Researcher: What surface does this nanobody cover on its target, a DUF3783 domain-containing protein from the Terrabacteria group? Both chains are numbered sequentially, without antibody numbering.

Target sequence: MKAHIVREPRCALLWRFDSSSAGYEAVERAAHACGVKLRLVGNAELGGIVGDLCAGKAAPAFAPLIAVPERPALIVSGLSHQTGELGRFIDLVRESGADLPLRAMVTPTSKGWTLSALLLELNREHDAVSEGGNP

Starting nanobody: QVQLVESGGGLVQPGGSLRLSCAASGISSFIEQWGWYRQAPGKQRELVARSRTGGRTDYADSVKGRFTISRDNDKSTVYLQMNSLKPEDTAVYYCNIIYFRGFMLDRRTSWGQGTQVTVSS

Here is the predicted structure of the unmutated complex.
Amino acid sequence: MKAHIVREPRCALLWRFDSSSAGYEAVERAAHACGVKLRLVGNAELGGIVGDLCAGKAAPAFAPLIAVPERPALIVSGLSHQTGELGRFIDLVRESGADLPLRAMVTPTSKGWTLSALLLELNREHDAVSEGGNP
Amino acid sequence: QVQLVESGGGLVQPGGSLRLSCAASGISSFIEQWGWYRQAPGKQRELVARSRTGGRTDYADSVKGRFTISRDNDKSTVYLQMNSLKPEDTAVYYCNIIYFRGFMLDRRTSWGQGTQVTVSS
């Protein structure tokens, strides 16, 4: 009776943040402590579906011709917010001092977005908050 | 836009009971923590009770055994059952939440407007 149970991959995508970035080792330790597999993503992955990337699948051979955020991003899949494990992972990452100003969880809706679409939306939301919101 | 509405305050005699409610609306993600705070005239706002993800609760020493925090996630509502009320419990009671907005993992805090609780003979 478990043929329809789908477990979301425990994964975090890192955009514009890699082994040369300050705090990378601490982010690796946080991911390891939380059972999260890290995946570095770049321009080659921008056309990939977020859920597929989190599952380890290759992105299509495609490079979008649109502007994408320069801000580093962390996109987290598969951790439960209700048990507190998602909050724990985010706390460990923030305590590391790593410069990851864009942070998102993968939702049933965003799972189907391209990486580029998710990054652009996350960046718009970040800009709105940083400017103090509306107008 | 997040809104918190407290209700259930009022005037009660010492030894009595009240149940406060706080309903959240405008949340597009999940609430990581609910809190009840109180502020008596001339005093600083203090934590009364909080309910965190994972089911952990914390209480101020002055209310342990008398107050119980609980929540109904389906209604996005938190409760504070206050029993054996004393005059020193008189205060404006505020609820607050810590939450994430949408899919973003930036914590935010919102406060209610408060509800008056008066314990007087």
């Amino acid at each position: 009776m478990k043929a329809h149970i789908v477990r979301e991959p425990r994964c975090a995508l890192l955009w514009r943040f890699d082994s040369s970035s300050a705090g990378y080792e601490a982010v690796e330790r946080a991911a390891h402590a939380c059972g999260v597999k890290l995946r570095l993503v770049g321009n080659a992955e921008l056309g990939g579906i977020v859920g597929d990337l989190c599952a380890g699948k290759a992105a299509p051979a495609f490079a979008p011709l649109i502007a994408v955020p320069e801000r580093p991003a962390l996109i987290v899949s598969g951790l439960s917010h209700q048990t507190g494990e998602l909050g724990r992972f985010i706390d460990l990452v923030r305590e590391s001092g790593a410069d990851l100003p864009l942070r998102a969880m993968v939702t049933p809706t965003s799972k189907g977005w391209t990486l580029s679409a998710l990054l652009l939306e996350l960046n718009r939301e970040h800009d709105a908050v940083s400017e103090g919101g509306n107008p | 836009q997040v809104q918190l509405v407290e209700s259930g305050g009022g005037l009660v005699q010492p030894g009595g009971s009240l149940r406060l409610s706080c309903a959240a609306s405008g949340i597009s993600s999940f609430i990581e923590q609910w809190g009840w705070y109180r502020q008596a005239p001339g005093k600083q706002r203090e934590l009364v009770a909080r309910s965190r993800t994972g089911g952990r609760t914390d209480y101020a020493d002055s209310v342990k055994g008398r107050f119980t925090i609980s929540r109904d996630n389906d209604k996005s509502t938190v409760y504070l059952q206050m029993n054996s009320l004393k005059p020193e419990d008189t205060a404006v009671y505020y609820c607050n939440i810590i939450y994430f907005r949408g899919f973003m993992l930036d914590r935010r805090t919102s406060w209610g407007q408060g509800t008056q609780v008066t314990v007087s003979s």

Modeller: It covers a strand edge, the neighbouring helices and a loop. The structures and binding outcomes here are all computed, and none comes from an assay. The binder's CDR3 pairs its backbone with the target strand at R103 and M105, setting binder F103 and L105 against largely hydrophobic patches. Binder R101, D106 and R107 form salt bridges with target E125, R103 and D91, respectively. CDR1 and CDR2 meet the target loop around H81 and Q82.

Researcher: What does F103Y+M104L do in the binder's CDR3?

Modeller: The modelled interaction gets much weaker. Binder F103 lies against target A104, E121 and L122, and binder M104 against E125. The mutant has no reliable pose, so neither the added hydroxyl nor the branched leucine can be singled out.

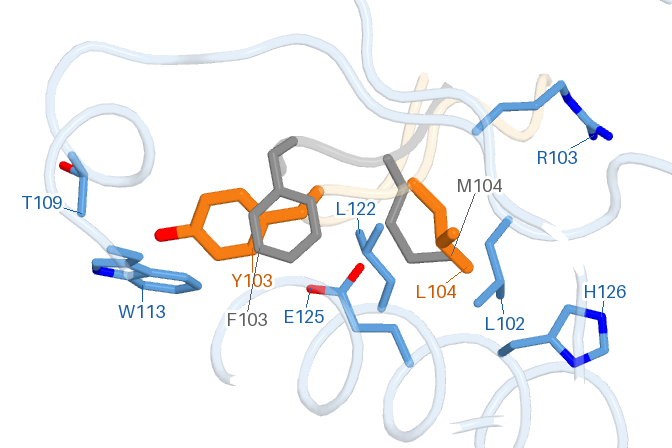
F103Y+M104L near target W113, L122 and E125, with old side chains gray, new ones orange and target residues blue. Each close-up shows one of several predicted models, with close polar atoms joined by dashes; the text follows the consensus of the predictions, so the two can differ.

Researcher: And D106T+R107E, further along that loop?

Modeller: That is expected to reduce affinity, and the placement becomes uncertain. Threonine cannot keep the salt bridge to target R103, and glutamate replaces the partner of target D91 with a like charge. Either could matter.

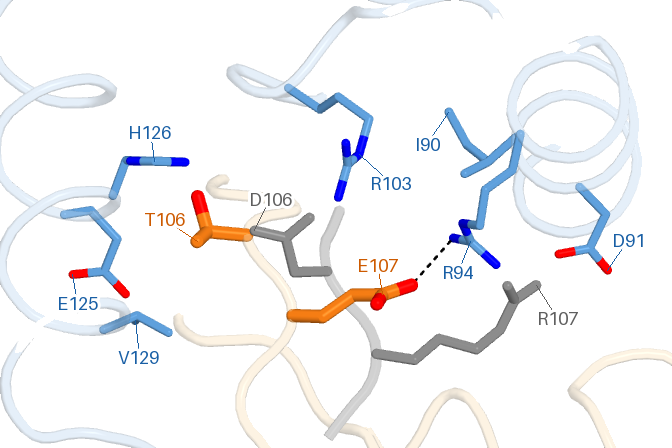
D106T+R107E with target D91, R94 and R103.

Researcher: How about F30P in CDR1, together with R107Y?

Modeller: The calculation strongly disfavors F30P+R107Y and finds no dependable pose. Proline removes the ring touching target H81, L86 and M105 and constrains the backbone, while tyrosine gives up the charge facing D91. Their effects cannot be separated.

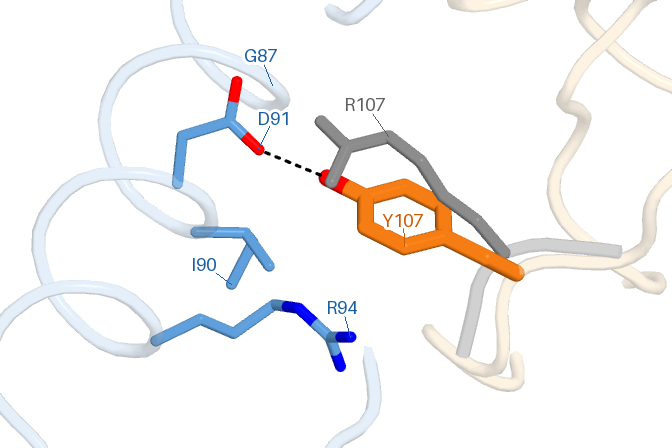
R107Y beside target G87, D91 and R94.

Researcher: What happens with T53N+F103M, in CDR2 and CDR3?

Modeller: Computed binding stays about level, so the starting design remains. Where threonine only grazes the target loop, asparagine hydrogen-bonds to the H81 backbone. Methionine keeps the backbone bond to target M105 and reaches W113 and L118, but binder R101 loses its salt bridge. Gains and losses may cancel.

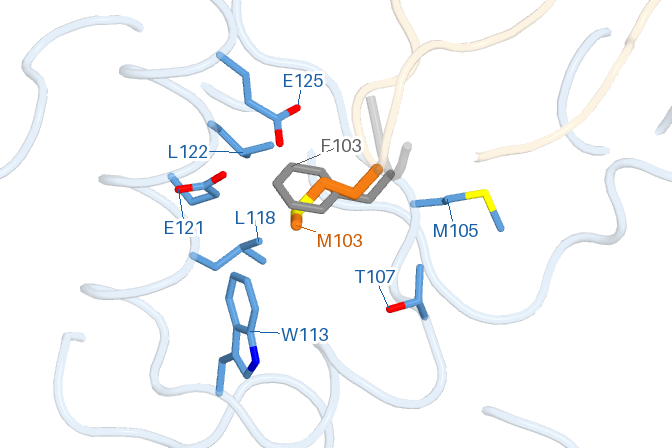
F103M among target W113, L118 and L122.

Researcher: And T53H+R101Y?

Modeller: It is predicted to be very harmful. Histidine brings a bulky ring beside the target loop, and tyrosine cannot form a salt bridge with target E125. With no trustworthy pose, the cause stays open.

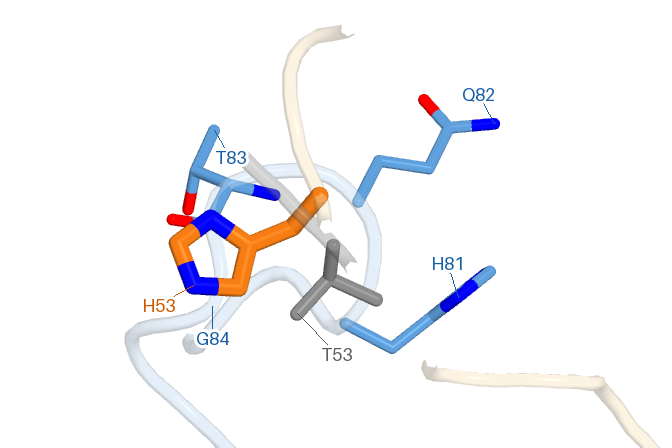
T53H next to target H81, Q82 and T83.

Researcher: What about F30L alone?

Modeller: It is expected to enhance affinity and becomes the best design so far. Leucine keeps target H81 and M105 but lets go of L86. Binder I31 gains a backbone hydrogen bond to target H81, while binder E32 and T53 settle against H81 and Q82, respectively. The smaller hydrophobic side chain probably lets the loops sit closer.

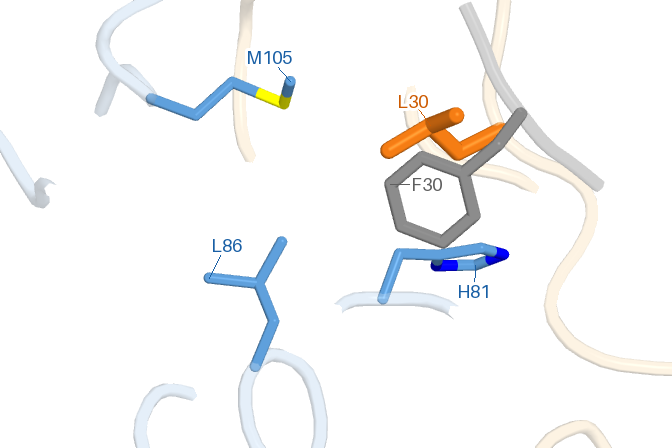
F30L with target H81, L86 and M105.

Researcher: On that background, what comes of G54E+G102I in CDR2 and CDR3?

Modeller: Computed binding goes up, and both mutations join F30L in the best design so far. Glutamate keeps the backbone bond to target Q82 and adds contact with T83. Isoleucine, replacing a glycine with no steady contact, bonds through its backbone to target M105 and rests on T107. Binder framework residue N73 also reaches target Q82, though the R101 salt bridge goes. Both new side chains fill space, and neither earns sole credit.

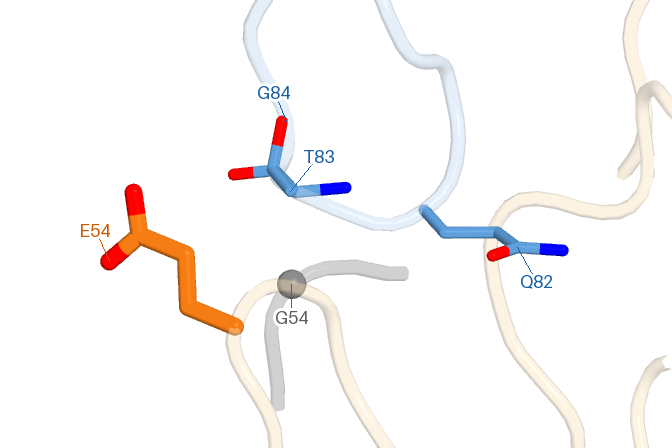
G54E beside target Q82, T83 and G84.

Researcher: How does S29H+F103P fare?

Modeller: Computed binding drops sharply. Binder position 29 makes no lasting contact either way. Binder F103 now spans target A104, W113, L118, E121, L122 and E125, and proline loses that packing, showing only a backbone bond to M105. Binder T53 also slips off the target loop. The vacated patch is the likelier cause, though it isn't isolated.

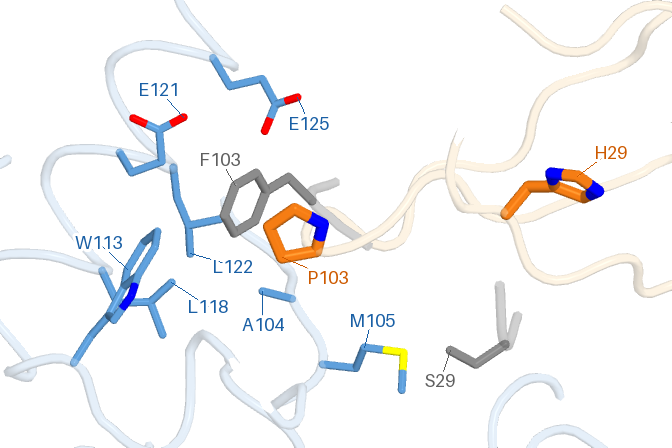
S29H+F103P, with target W113, L118 and L122.

Researcher: What about I102L in CDR3?

Modeller: The modelled interaction gets weaker. Leucine keeps the same contacts with target M105 and T107, but binder F103 loses target W113 and L118, and binder N73 loses Q82. Isoleucine branches next to the backbone, which suits extended strands and may help position its neighbour.

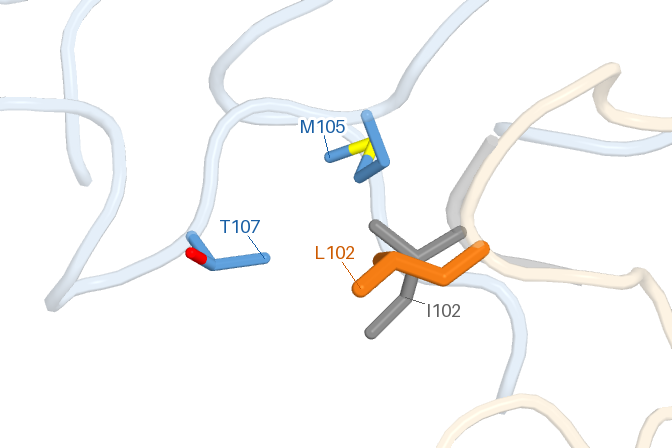
I102L against target M105 and T107.

Researcher: And E54D+I102P?

Modeller: That pair is heavily disfavored by the calculation. The shorter aspartate only brushes target Q82 and T83, losing the backbone bond. Proline keeps a backbone bond to target M105 but leaves T107, and binder L105 loses target V76. Both loops seem to fit less closely.

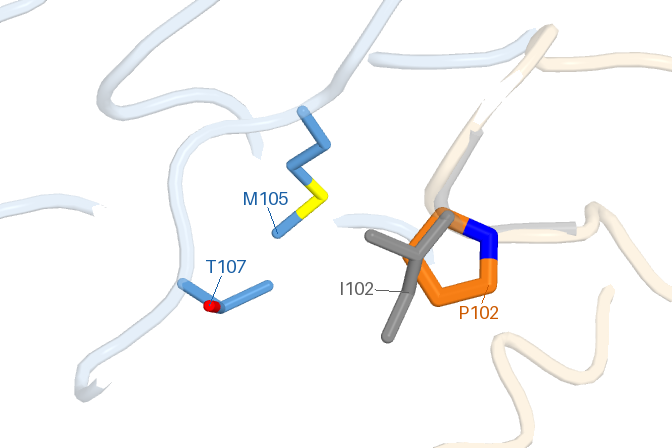
I102P near target M105 and T107.

Researcher: What is the result of I98Y+M104R in CDR3?

Modeller: It is predicted to be harmless but no real help, and isn't kept. Binder position 98 stays out of steady contact. Arginine preserves methionine's backbone bonds to target R103, but loses H126 and brings positive charge near R103. Bonding through the backbone may explain the tolerance.

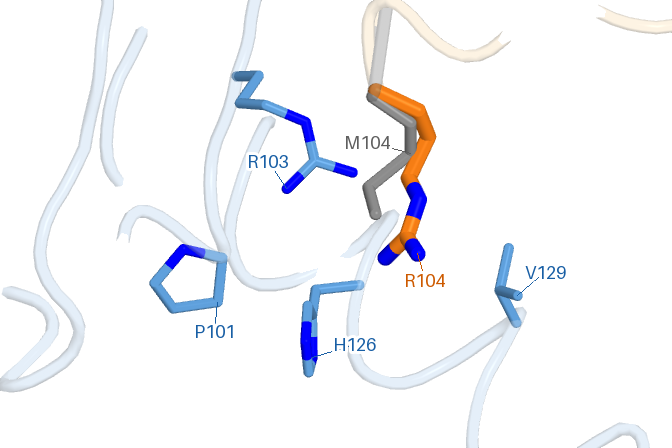
M104R with target R103, H126 and V129.

Researcher: How about F100Q+I102T, also in CDR3?

Modeller: A large reduction in affinity is expected, with no convincing pose. Binder F100 covers target L86, G87 and I90, and binder I102 touches T107. Both replacements are more polar, so lost hydrophobic contact is plausible, but unconfirmed.

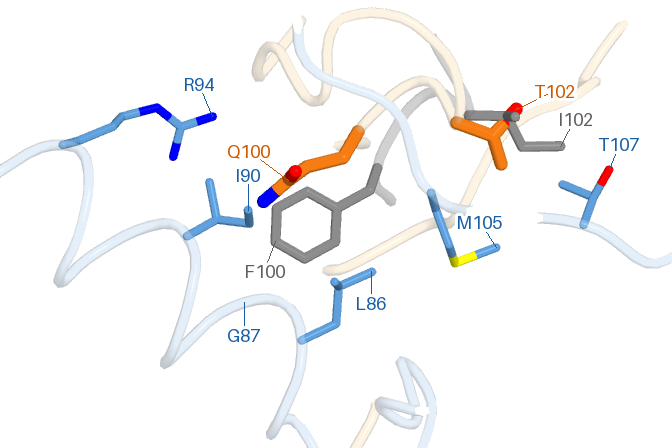
F100Q+I102T with target L86, I90 and T107.

Researcher: And F103Y by itself?

Modeller: The modelled interaction is essentially unchanged, so phenylalanine stays. Tyrosine keeps target A104, E121, L122 and E125 while losing W113 and L118. This casts suspicion on M104L in the first round, although the background was different then.

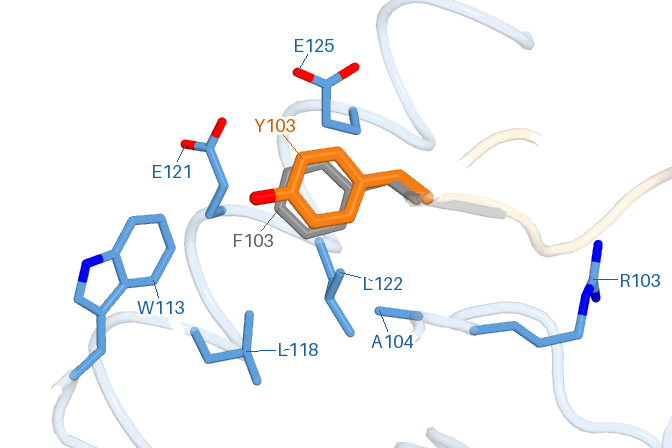
F103Y among target W113, L118, E121 and L122.

Researcher: What does T53V do in CDR2?

Modeller: Computed binding goes down steeply. Threonine lies along target Q82, T83 and G84, whereas valine shifts to H81 and Q82, and binder N73 loses its target contact. The side chains are similar in shape, so polarity probably matters here, consistent with the tolerated pair containing asparagine.

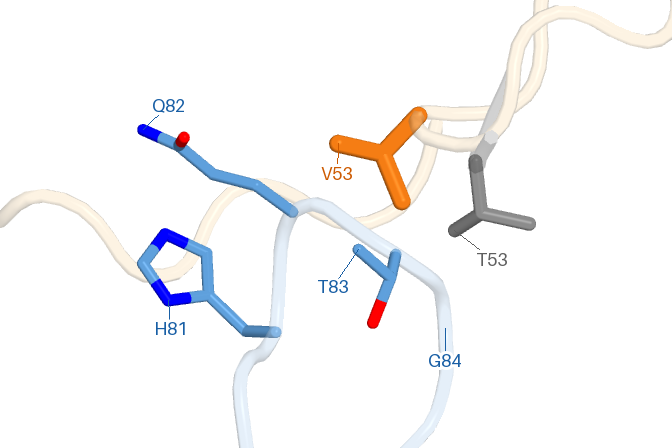
T53V beside target H81, Q82, T83 and G84.

Researcher: And E54V, next door?

Modeller: It is predicted to be harmful. Valine loses the backbone bond to target Q82 and only skims T83 and G84. Binder T53 trades those two residues for a hydrogen bond to the target H81 backbone. Glycine and glutamate both allow the Q82 bond, so short, branched side chains may disturb the backbone geometry.

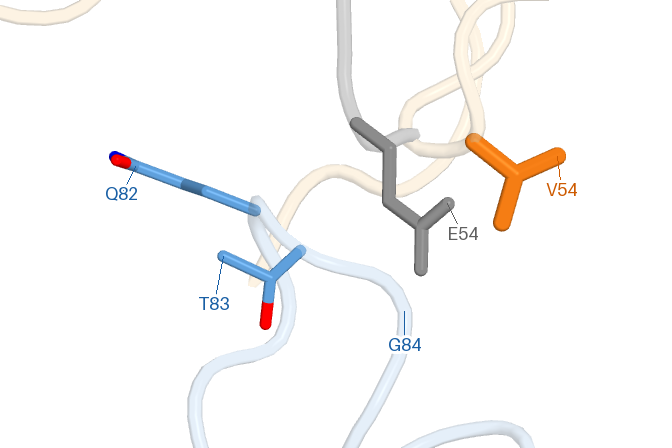
E54V near target Q82, T83 and G84.

Researcher: What about S29N+F100Y, in CDR1 and CDR3?

Modeller: The calculation disfavors it. Binder position 29 again has no stable contact. Tyrosine keeps target L86 and G87 but loses I90, perhaps because a hydroxyl suits that nonpolar spot poorly. A contribution from S29N can't be excluded.

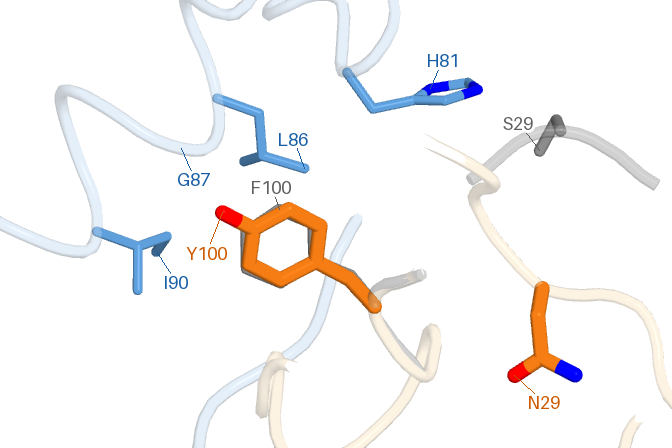
S29N+F100Y with target H81, L86 and I90.

Researcher: How does L105A+D106N in CDR3 turn out?

Modeller: The modelled interaction becomes far weaker. Binder L105 nestles among target V76, I90, R103, A104 and M105, while alanine reaches only R103. Binder D106 has no steady contact in this background, and asparagine gains a hydrogen bond to target R103. That apparently cannot make up for the emptied hydrophobic pocket.

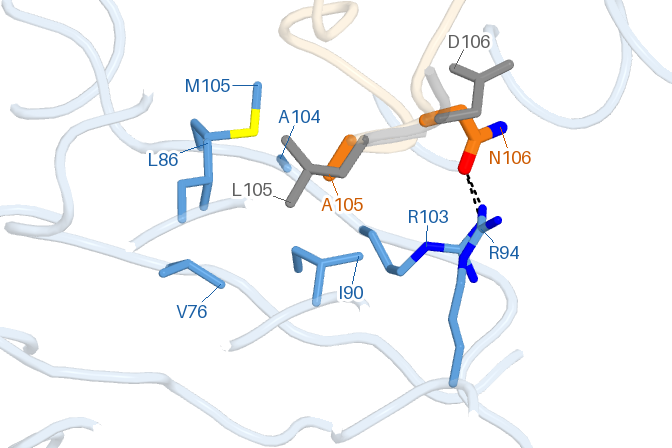
L105A+D106N with target V76, I90 and R103.

Researcher: And R52I+M104R, in CDR2 and CDR3?

Modeller: It is expected to enhance affinity, and both mutations are kept. Binder position 52 has no steady contact before or after. Binder R104 keeps the backbone bonds to target R103 and loses H126, while binder T53 and E54 each shed some packing. The contacts don't explain the gain. M104R changed little alongside I98Y, which hints at R52I without isolating it.

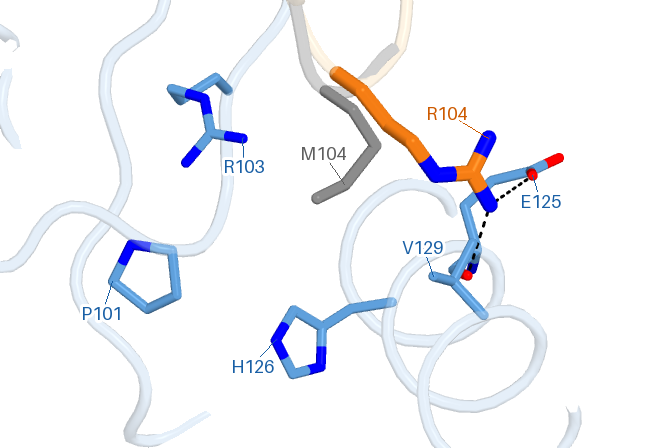
M104R near target R103, E125 and H126.

Researcher: Which design comes out best overall?

Modeller: The one carrying F30L+R52I+G54E+G102I+M104R. Its predicted binding is far stronger than the starting design's, with a confidently modelled interface.

Final nanobody: QVQLVESGGGLVQPGGSLRLSCAASGISSLIEQWGWYRQAPGKQRELVARSITEGRTDYADSVKGRFTISRDNDKSTVYLQMNSLKPEDTAVYYCNIIYFRIFRLDRRTSWGQGTQVTVSS

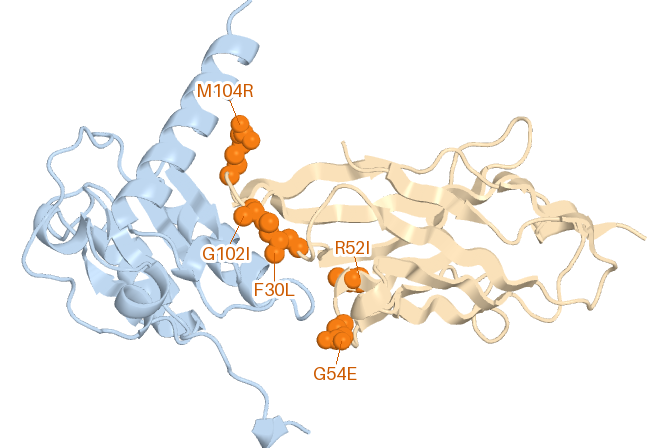
The whole final complex, with the target pale blue, the binder pale orange and side chains that differ from the start as orange spheres.

Researcher: So what does this target want from a binder?

Modeller: The predictions favor a CDR3 that pairs with the target strand at R103 and M105 through the backbones of binder residues 104 and 102, with hydrophobic side chains around it. That means binder F100 over target L86 and I90, isoleucine rather than leucine at 102, a large side chain at 103 facing target L122, and binder L105 reaching target V76. Binder position 104 accepts methionine or arginine. Binder R107 retains its salt bridge to target D91, though it is never changed alone.

At the target loop from H81 to G84, they favor leucine at binder position 30, a small polar residue at 53, and glutamate at 54 with its backbone bond to Q82. They argue against valine at 53 or 54 and, on the less certain evidence of paired mutations, against prolines in the contacting loops, more polar residues at 100, shrinking 105 and removing the positive charge at 107.